A binder to this site on archaeal prefoldin subunit beta had to satisfy two kinds of surface at once: the edge of a beta strand, with backbone groups available for hydrogen bonding, and an adjoining helix on which hydrophobic and polar side chains lay intermingled.

The target sequence was: MLPNSLLKQPVGAIRISEEASAEEIQSLARELQILRSQIQTISSQNSEYGITVEALSNQDPERPVYRSLGNILLEVDDRQSLESELKDAQDALKEHLSRLVEREESIRKRYEEMVESYERA

The starting minibinder, of 63 residues, was: MTFEEMLEHIQIGMEVVKERDGVESDDDLTVEVLYFDPTLGMVAFEVKDKDGNSALFIFKDPQ

In silico complex, binder last:
């Protein structure tokens, strides 16, 4: 005779739980793929942006620096102010990258846990 | 910023250096692109003349 506990867990309920888990696993995988692409893009931008900041920082004081401001090209008088502006922008990229990496790590752990649980169930 | 817009900015930088340094031909200049991001709308490059005089140019689209 089948126990009441088996009847309280009908095949339909078990399958619904497995489908929800499989759907969530697929959703996490898609999000990981998107996050990893974004991380690669932002990391590349940060590296190249850093080259520009370093070039400005190392520019000989006697060699001119020009920047655009709207439709006008201006010789930079206050290089330290421009350097701070560029470093602030780069710091924003670094903060964005850090948040994406933390999110990827969190989702990766959840993905791995759900896959392991799904395979044991 | 498009690639064509980047090239226009580079040409502007070359003309500035030609005027400052008395250079008559683009062939007497060397251009090094340091950074180009069409999505953020930024390009940075250096223009050098034959004597090693250089200028750094930073163009950024408005926010």
């Amino acid at each position: 005779m089948l126990p009441n506990s088996l009847l309280k867990q009908p095949v339909g309920a078990i399958r619904i739980s497995e489908e929800a888990s499989a759907e969530e696993i697929q959703s996490l995988a898609r999000e990981l793929q998107i996050l990893r692409s974004q991380i690669q893009t932002i990391s590349s931008q940060n590296s190249e942006y850093g080259i520009t900041v370093e070039a400005l920082s190392n520019q000989d004081p006697e060699r001119p620096v020009y920047r655009s401001l709207g439709n006008i090209l201006l010789e930079v008088d206050d290089r330290q102010s421009l350097e701070s502006e560029l470093k602030d922008a780069q710091d924003a990229l670094k903060e964005h990258l850090s948040r994406l990496v933390e999110r990827e790590e969190s989702i990766r752990k959840r993905y791995e846990e759900m896959v392991e649980s799904y395979e044991r169930a | 910023m498009t690639f064509e817009e980047m090239l226009e900015h580079i040409q502007i930088g070359m003309e500035v250096v030609k005027e400052r340094d008395g250079v008559e031909s683009d062939d007497d200049l060397t251009v090094e692109v340091l950074y180009f991001d069409p999505t953020l709308g930024m390009v940075a490059f250096e223009v050098k003349d034959k004597d090693g005089n250089s200028a750094l140019f930073i163009f950024k689209d408005p926010q």

All structures here were predicted, and every binding outcome was inferred from them, with nothing measured.

In the starting model, the binder's third strand lay along the target's strand, with backbone hydrogen bonds from binder Leu56, Ile58 and Lys60 to target Pro64, Tyr66 and Ser68. The binder's first two strands faced the target's helix, while its own helix covered target Pro64 and Tyr66. Each variant was made from the current lead, initially this design, and compared with it. Mutations were carried forward only when a variant took the lead.

The p.Tyr35His, p.Leu56Tyr and p.Phe59Lys variant's predicted grip was far looser than before. Binder Tyr35 had rested on target Glu48 and Tyr49, binder Leu56 on target Leu56 and Val65, and binder Phe59 on target Ser68 and Leu73. No reliable pose emerged, and with both surfaces disturbed together, no single mutation could be blamed.

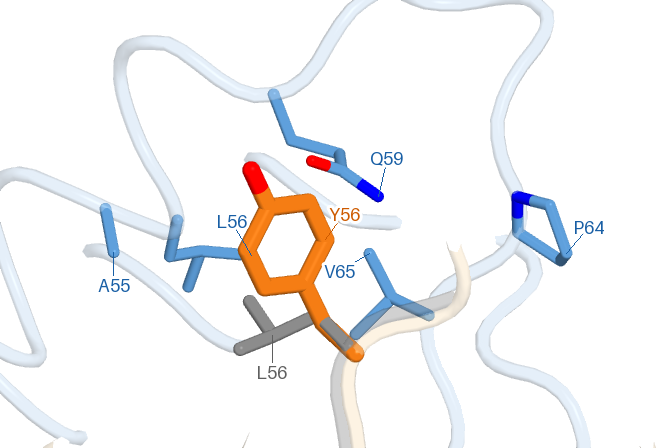
Binder p.Leu56Tyr is laid onto the earlier pose beside target Leu56 and Val65, with the old side chain gray, the new one orange and target residues blue. Here and below, any dashes link polar atoms that lie close in one sampled model; the text counts only contacts that most of the models share.

After p.Ser54Glu, the binder showed a loss in predicted affinity. Its serine had hydrogen-bonded to target Arg63. Glutamate might seem a natural partner for arginine, but the complex was too uncertain to show a salt bridge, and the longer side chain may have overshot a spacing that suited the hydroxyl.

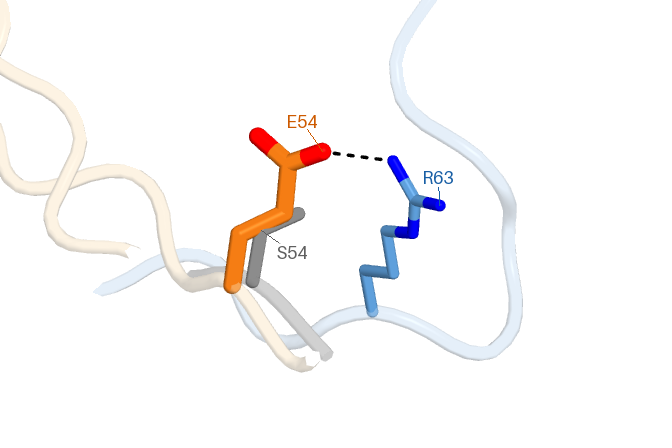
Binder p.Ser54Glu is shown with target Arg63.

When p.Met42Tyr was applied, computed binding went down. The methionine, on the binder's second strand, had leaned against target Tyr49. The replacement could not be placed with confidence, and perhaps a rigid ring could not follow a surface that a flexible thioether had fitted.

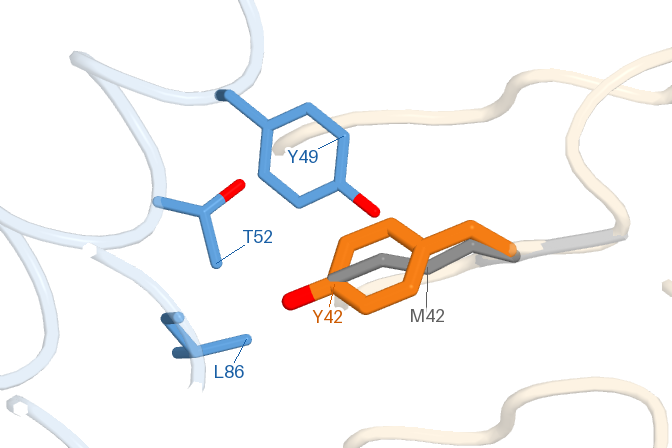
Binder p.Met42Tyr appears with target Tyr49, Thr52 and Leu86.

With p.Leu34Phe, p.Phe36Ile and p.Phe57Gln, the modelled grip was much looser, and the pose was unresolved. Binder residues 34 and 36 had only grazed the target helix, whereas Phe57 had lain against target Tyr66 and Leu73. Trading that ring for a polar amide seemed the likeliest cause, though it was not tested alone.

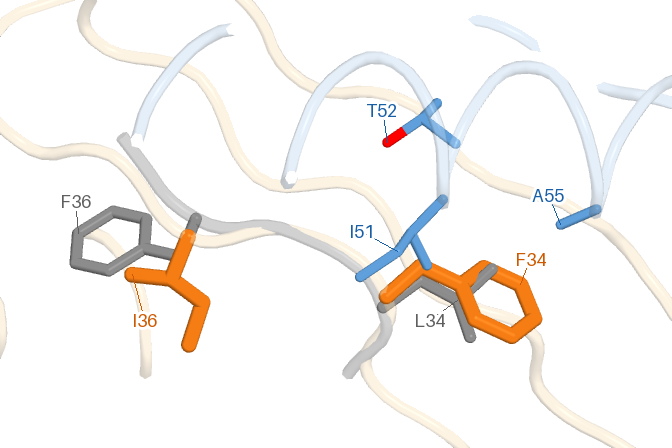
Binder p.Leu34Phe and p.Phe36Ile are drawn with target Ile51, Thr52 and Ala55.

After p.Arg20Pro and p.Leu56Arg, expected affinity fell steeply. Binder Arg20 had contacted target Pro64 and hydrogen-bonded to Tyr66. Proline could not supply that bond and probably strained the binder's helix, while arginine at 56 brought charge to a hydrophobic contact. Either could explain why no convincing complex formed.

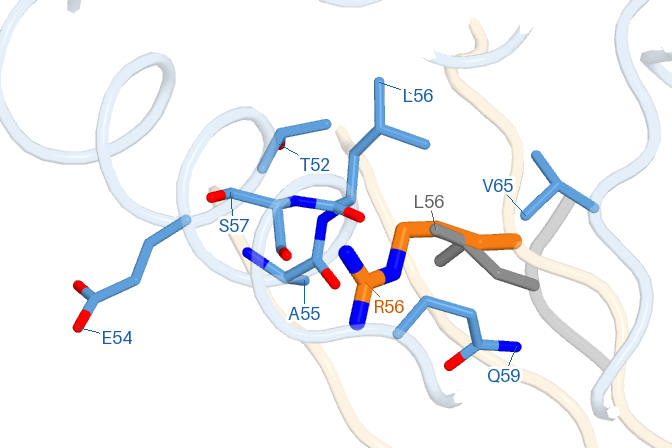
Binder p.Leu56Arg is overlaid on the earlier pose near target Ala55, Leu56 and Val65.

When p.Leu56Phe was introduced alone, predicted binding went down, with no dependable pose. Phenylalanine preserved the hydrophobic character of this third-strand position, so the loss suggested that the space against target Leu56 and Val65 was also selective for size and shape.

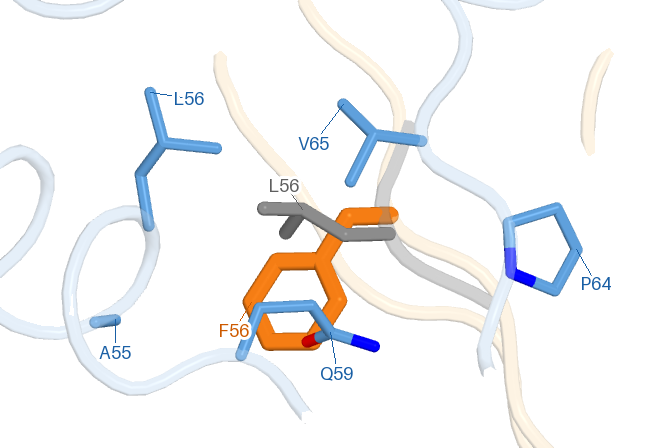
Binder p.Leu56Phe is shown with target Leu56, Gln59 and Val65.

The p.Ile58Asp and p.Lys60Ile variant's computed hold was far weaker. The original binder residues had bonded through their backbones, Ile58 to target Tyr66 and Ser68, and Lys60 to Ser68. Such bonds can survive a change of side chain, but aspartate is a poor strand former and costly to bury, so it may have upset the pairing. The model was too uncertain to confirm this.

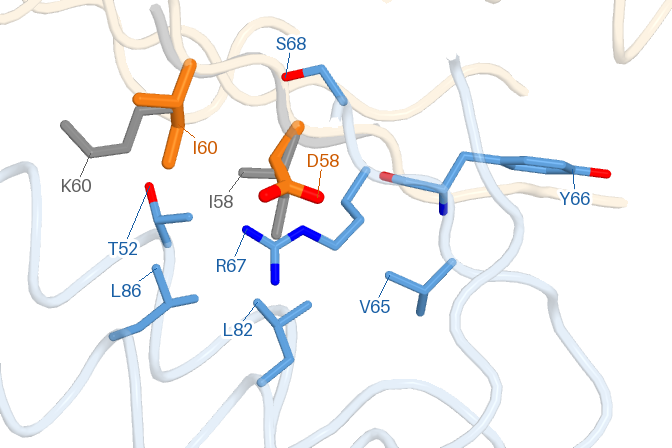
Binder p.Ile58Asp and p.Lys60Ile are laid onto the earlier pose along target Tyr66, Arg67 and Ser68.

After p.Leu34Ser, p.Leu40Ala and p.Ala55Lys, the binder showed a large predicted loss in affinity and no settled orientation. Both leucines had been marginal to the interface, but binder Ala55 had been tucked against target Pro64 and Tyr66. Crowding by a long, charged lysine plausibly contributed.

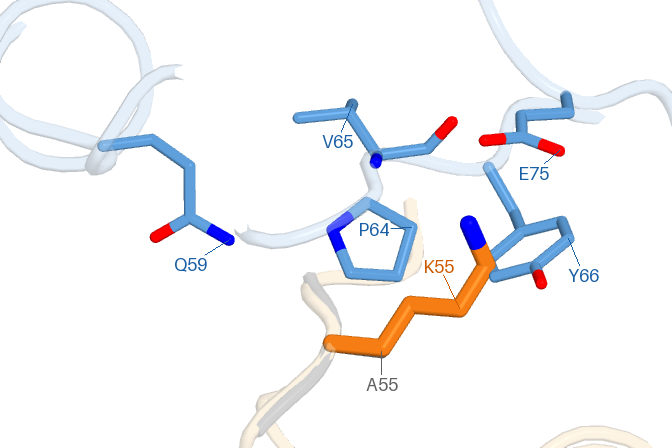
Binder p.Ala55Lys is superimposed on the earlier pose beside target Pro64 and Tyr66.

When p.Arg20Lys, p.Leu40Phe and p.Phe57Tyr were applied, modelled binding declined. Lysine may have missed arginine's hydrogen bond to target Tyr66, and the other mutations added bulk near target Gln45 and a hydroxyl near Leu73. These were fairly conservative exchanges, but the pose was unreliable and their effects could not be separated.

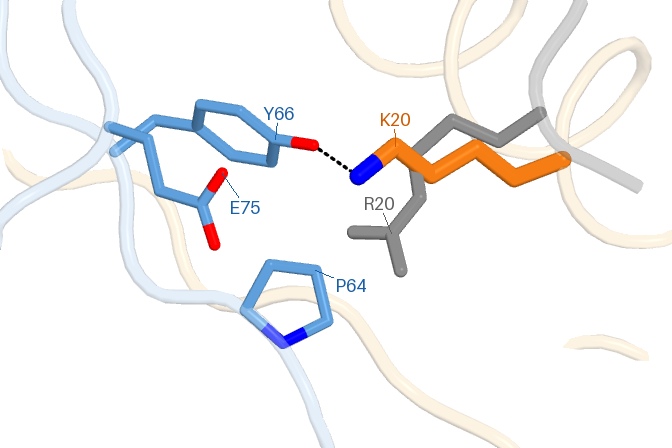
Binder p.Arg20Lys appears with target Pro64, Tyr66 and Glu75.

The p.Asp37Arg, p.Ala55Glu and p.Phe57Arg variant's expected grip was far looser, and its placement was undefined. Binder Asp37 had hydrogen-bonded to target Gln45, and its charge was now reversed. The other mutations put charges where nonpolar side chains had covered target Pro64, Tyr66 and Leu73, probably at a heavy cost in desolvation.

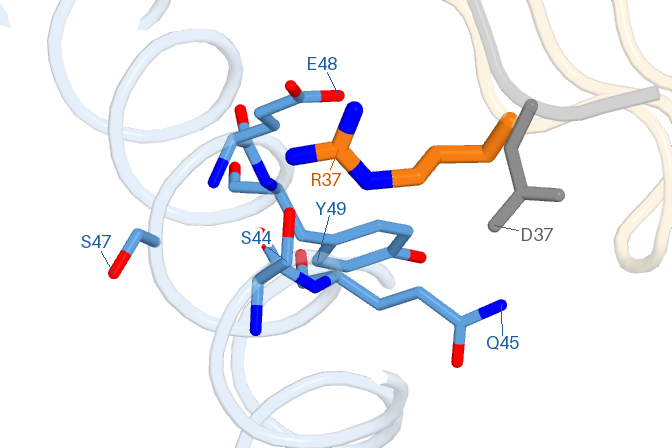
Binder p.Asp37Arg is laid onto the earlier pose near target Ser44, Gln45 and Glu48.

After p.Phe59Tyr, predicted affinity fell below that of the current lead. The binder's phenyl ring had rested on target Ser68 and Leu73. Only a hydroxyl was added, so it may have lacked room or a partner, although no trustworthy pose showed which.

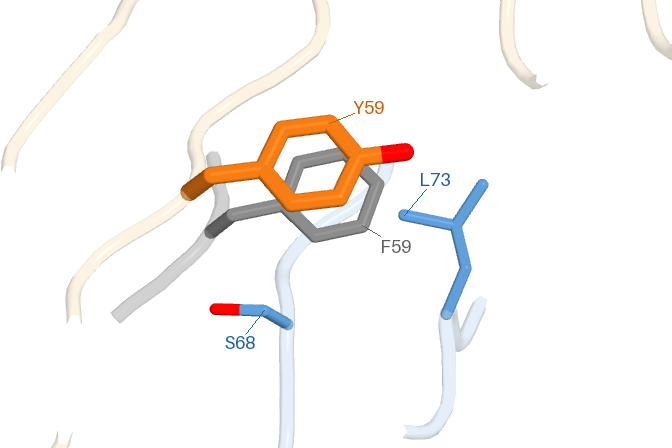
Binder p.Phe59Tyr is drawn with target Ser68 and Leu73.

With p.Phe57Leu applied, computed binding went down and the pose became uncertain. Leucine remained hydrophobic, but it presumably could not span target Tyr66 and Leu73 as the broad, flat ring had.

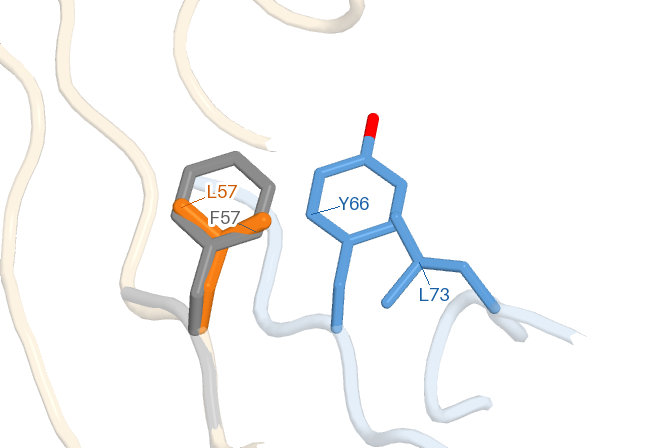
Binder p.Phe57Leu is shown beside target Tyr66 and Leu73.

The p.Phe59Asn variant's modelled grip was far looser, with no well-defined complex. A small amide probably gave up most of the ring's contact with target Ser68 and Leu73. Tyrosine had cost less here, which suggested that the ring mattered greatly and served best without a polar tip.

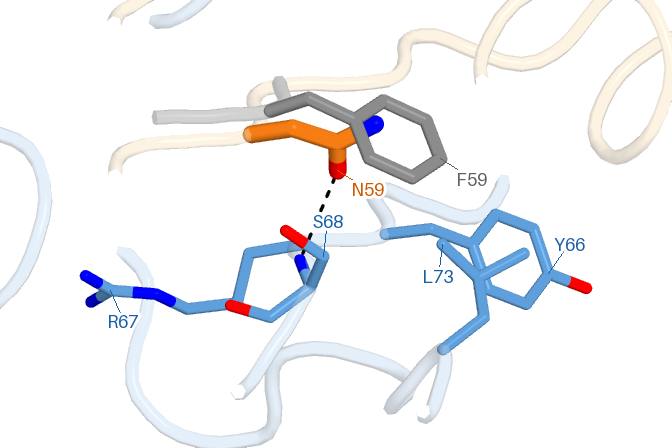
Binder p.Phe59Asn appears with target Tyr66, Arg67, Ser68 and Leu73.

After p.Leu56Val, the binder showed a large loss in expected affinity and could not be positioned reliably. Valine generally suits strands, so its shorter reach toward target Leu56 and Val65 was the likelier problem. Underfilling this space appeared to cost more than overfilling it with phenylalanine.

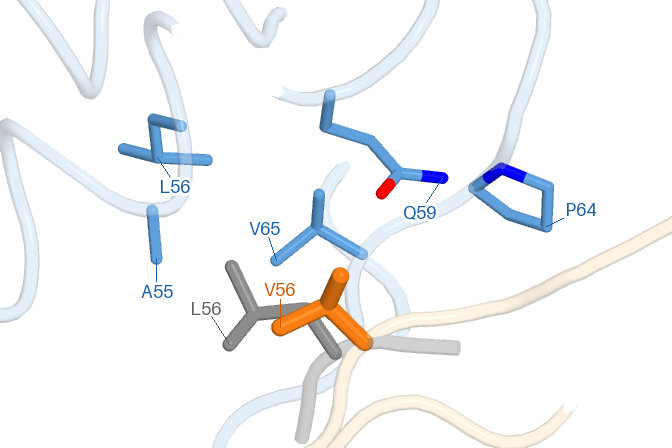
Binder p.Leu56Val is drawn with target Ala55, Leu56 and Val65.

When p.Ala44Thr was applied, predicted binding went up sharply. The alanine, on the binder's second strand, had simply touched target Thr52. Threonine kept that contact and added a hydrogen bond to the same residue. Its methyl and hydroxyl apparently matched the mixed character of its partner, and its preference for strands may also have helped. This variant became the current lead.

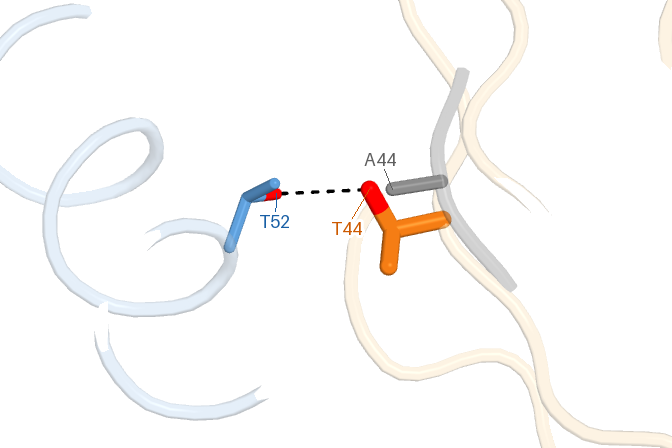
Binder p.Ala44Thr is shown with target Thr52.

The p.Leu40Asp and p.Lys48Tyr variant's computed grip was tighter than before. In a binder loop, Leu40 had lain on target Gln45 and Tyr49. Aspartate instead hydrogen-bonded to target Ser44 and contacted Gln45 and Glu48, despite the latter's like charge. Binder Tyr35 and Asp37 also gained bonds to target Ser44, and Tyr35 reached target Ile51. Binder Tyr48 only brushed target Arg63, where lysine had made no lasting contact. The new polar network may have helped, but neither mutation was isolated, and both passed into the current lead.

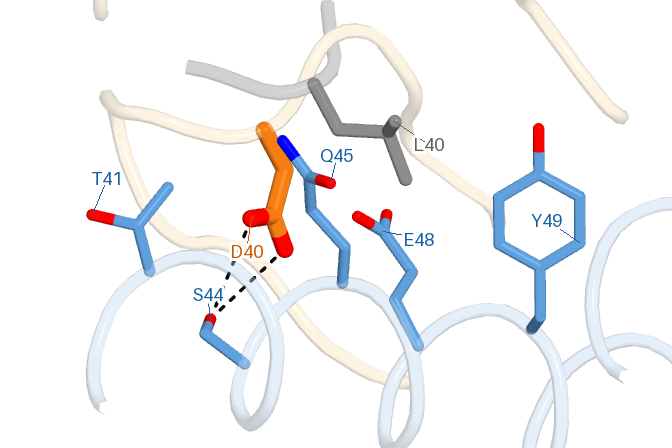
Binder p.Leu40Asp appears with target Ser44, Gln45, Glu48 and Tyr49.

After p.Leu34His and p.Leu56Asp, modelled affinity dropped far below the current lead's, and no credible pose remained. Binder Leu34 had been peripheral, while binder Leu56 had nestled among target Ala55, Leu56 and Val65. A short carboxylate in those nonpolar surroundings was probably the greater liability.

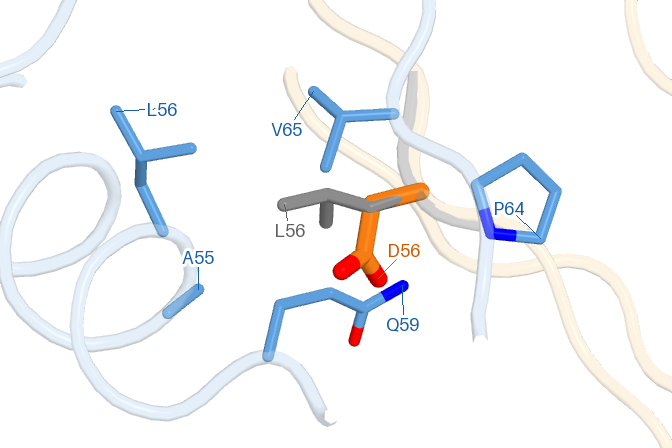
Binder p.Leu56Asp is overlaid on the earlier pose among target Ala55, Leu56 and Val65.

When p.Thr39Ser and p.Leu56Tyr were applied, expected binding went down steeply, leaving the arrangement in doubt. Thr39, in a binder loop, had merely skimmed target Thr41 and Gln45. Suspicion therefore fell on the bulky, polar-tipped ring at binder position 56, in keeping with the other substitutions there.

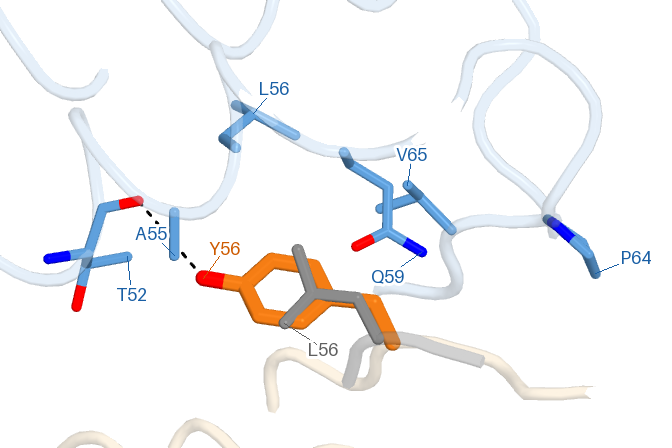
Binder p.Leu56Tyr is drawn with target Ala55, Leu56, Gln59 and Val65.

The p.Asp21Tyr, p.Tyr35Ser and p.Asp40Leu variant's predicted grip was tighter, and it became the current lead. Binder Ser35 hydrogen-bonded to target Glu48, replacing tyrosine's bond to Ser44, and stayed against target Ile51. The restored binder Leu40 returned to target Gln45 and Tyr49, removing a negative charge from beside Glu48. On the binder's helix, Tyr21 just grazed target Pro64, where aspartate had made no steady contact. Elsewhere, binder Leu56 gained contact with target Gln59, while binder Asp37 and Lys60 lost their bonds to target Ser44 and Tyr49, respectively, and binder Met42 left target Glu48. Better chemistry around Glu48 may have outweighed those losses, but no one mutation could be credited.

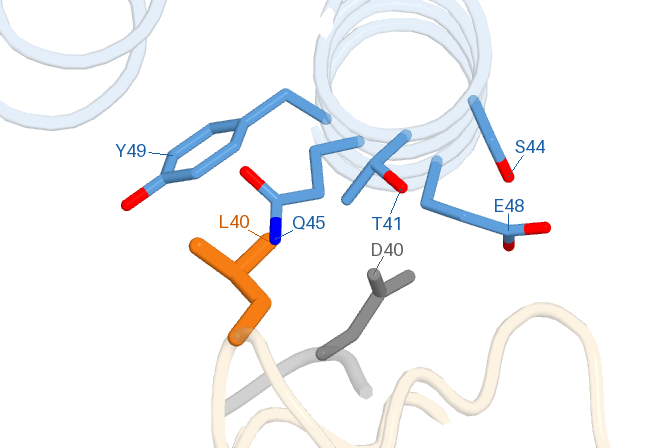
Binder p.Asp40Leu is shown with target Ser44, Gln45, Glu48 and Tyr49.

That variant ranked best overall, with a confidently modelled interface and predicted binding far better than the starting design's. It differed from the start by p.Asp21Tyr, p.Tyr35Ser, p.Ala44Thr and p.Lys48Tyr.

Its sequence was: MTFEEMLEHIQIGMEVVKERYGVESDDDLTVEVLSFDPTLGMVTFEVYDKDGNSALFIFKDPQ

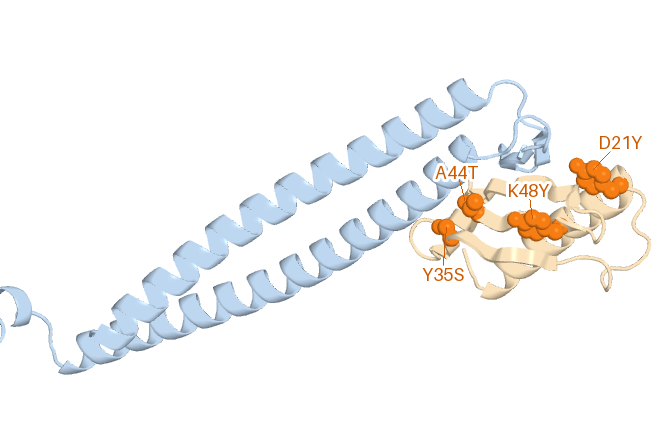
The whole final complex is shown with the target pale blue, the binder pale orange and the side chains that differ from the start as orange spheres.

Taken together, the predictions favored a binder strand paired by its backbone to target Pro64, Tyr66 and Ser68 and carrying closely fitted nonpolar side chains. On the binder, that meant leucine at 56, phenylalanine at 57 and 59 against target Leu73 and, judging only from combined mutations, a small alanine at 55 and isoleucine at 58. Around this core, the preferred designs kept binder Ser54 for target Arg63, a flexible Met42 for target Tyr49, and Val16 and Arg20 over target Tyr66, with the arginine also forming a salt bridge to target Glu75 in the final model.

Against the target helix, the predictions favored small hydrogen-bonding side chains, most clearly binder Thr44 opposite target Thr52 and, less certainly, Ser35 opposite target Glu48. Binder position 40 accepted leucine or aspartate in different combinations. The changes to avoid were new charges or polar groups at binder positions 55 to 59, a larger or smaller replacement for its Leu56 and, probably, proline in its helix.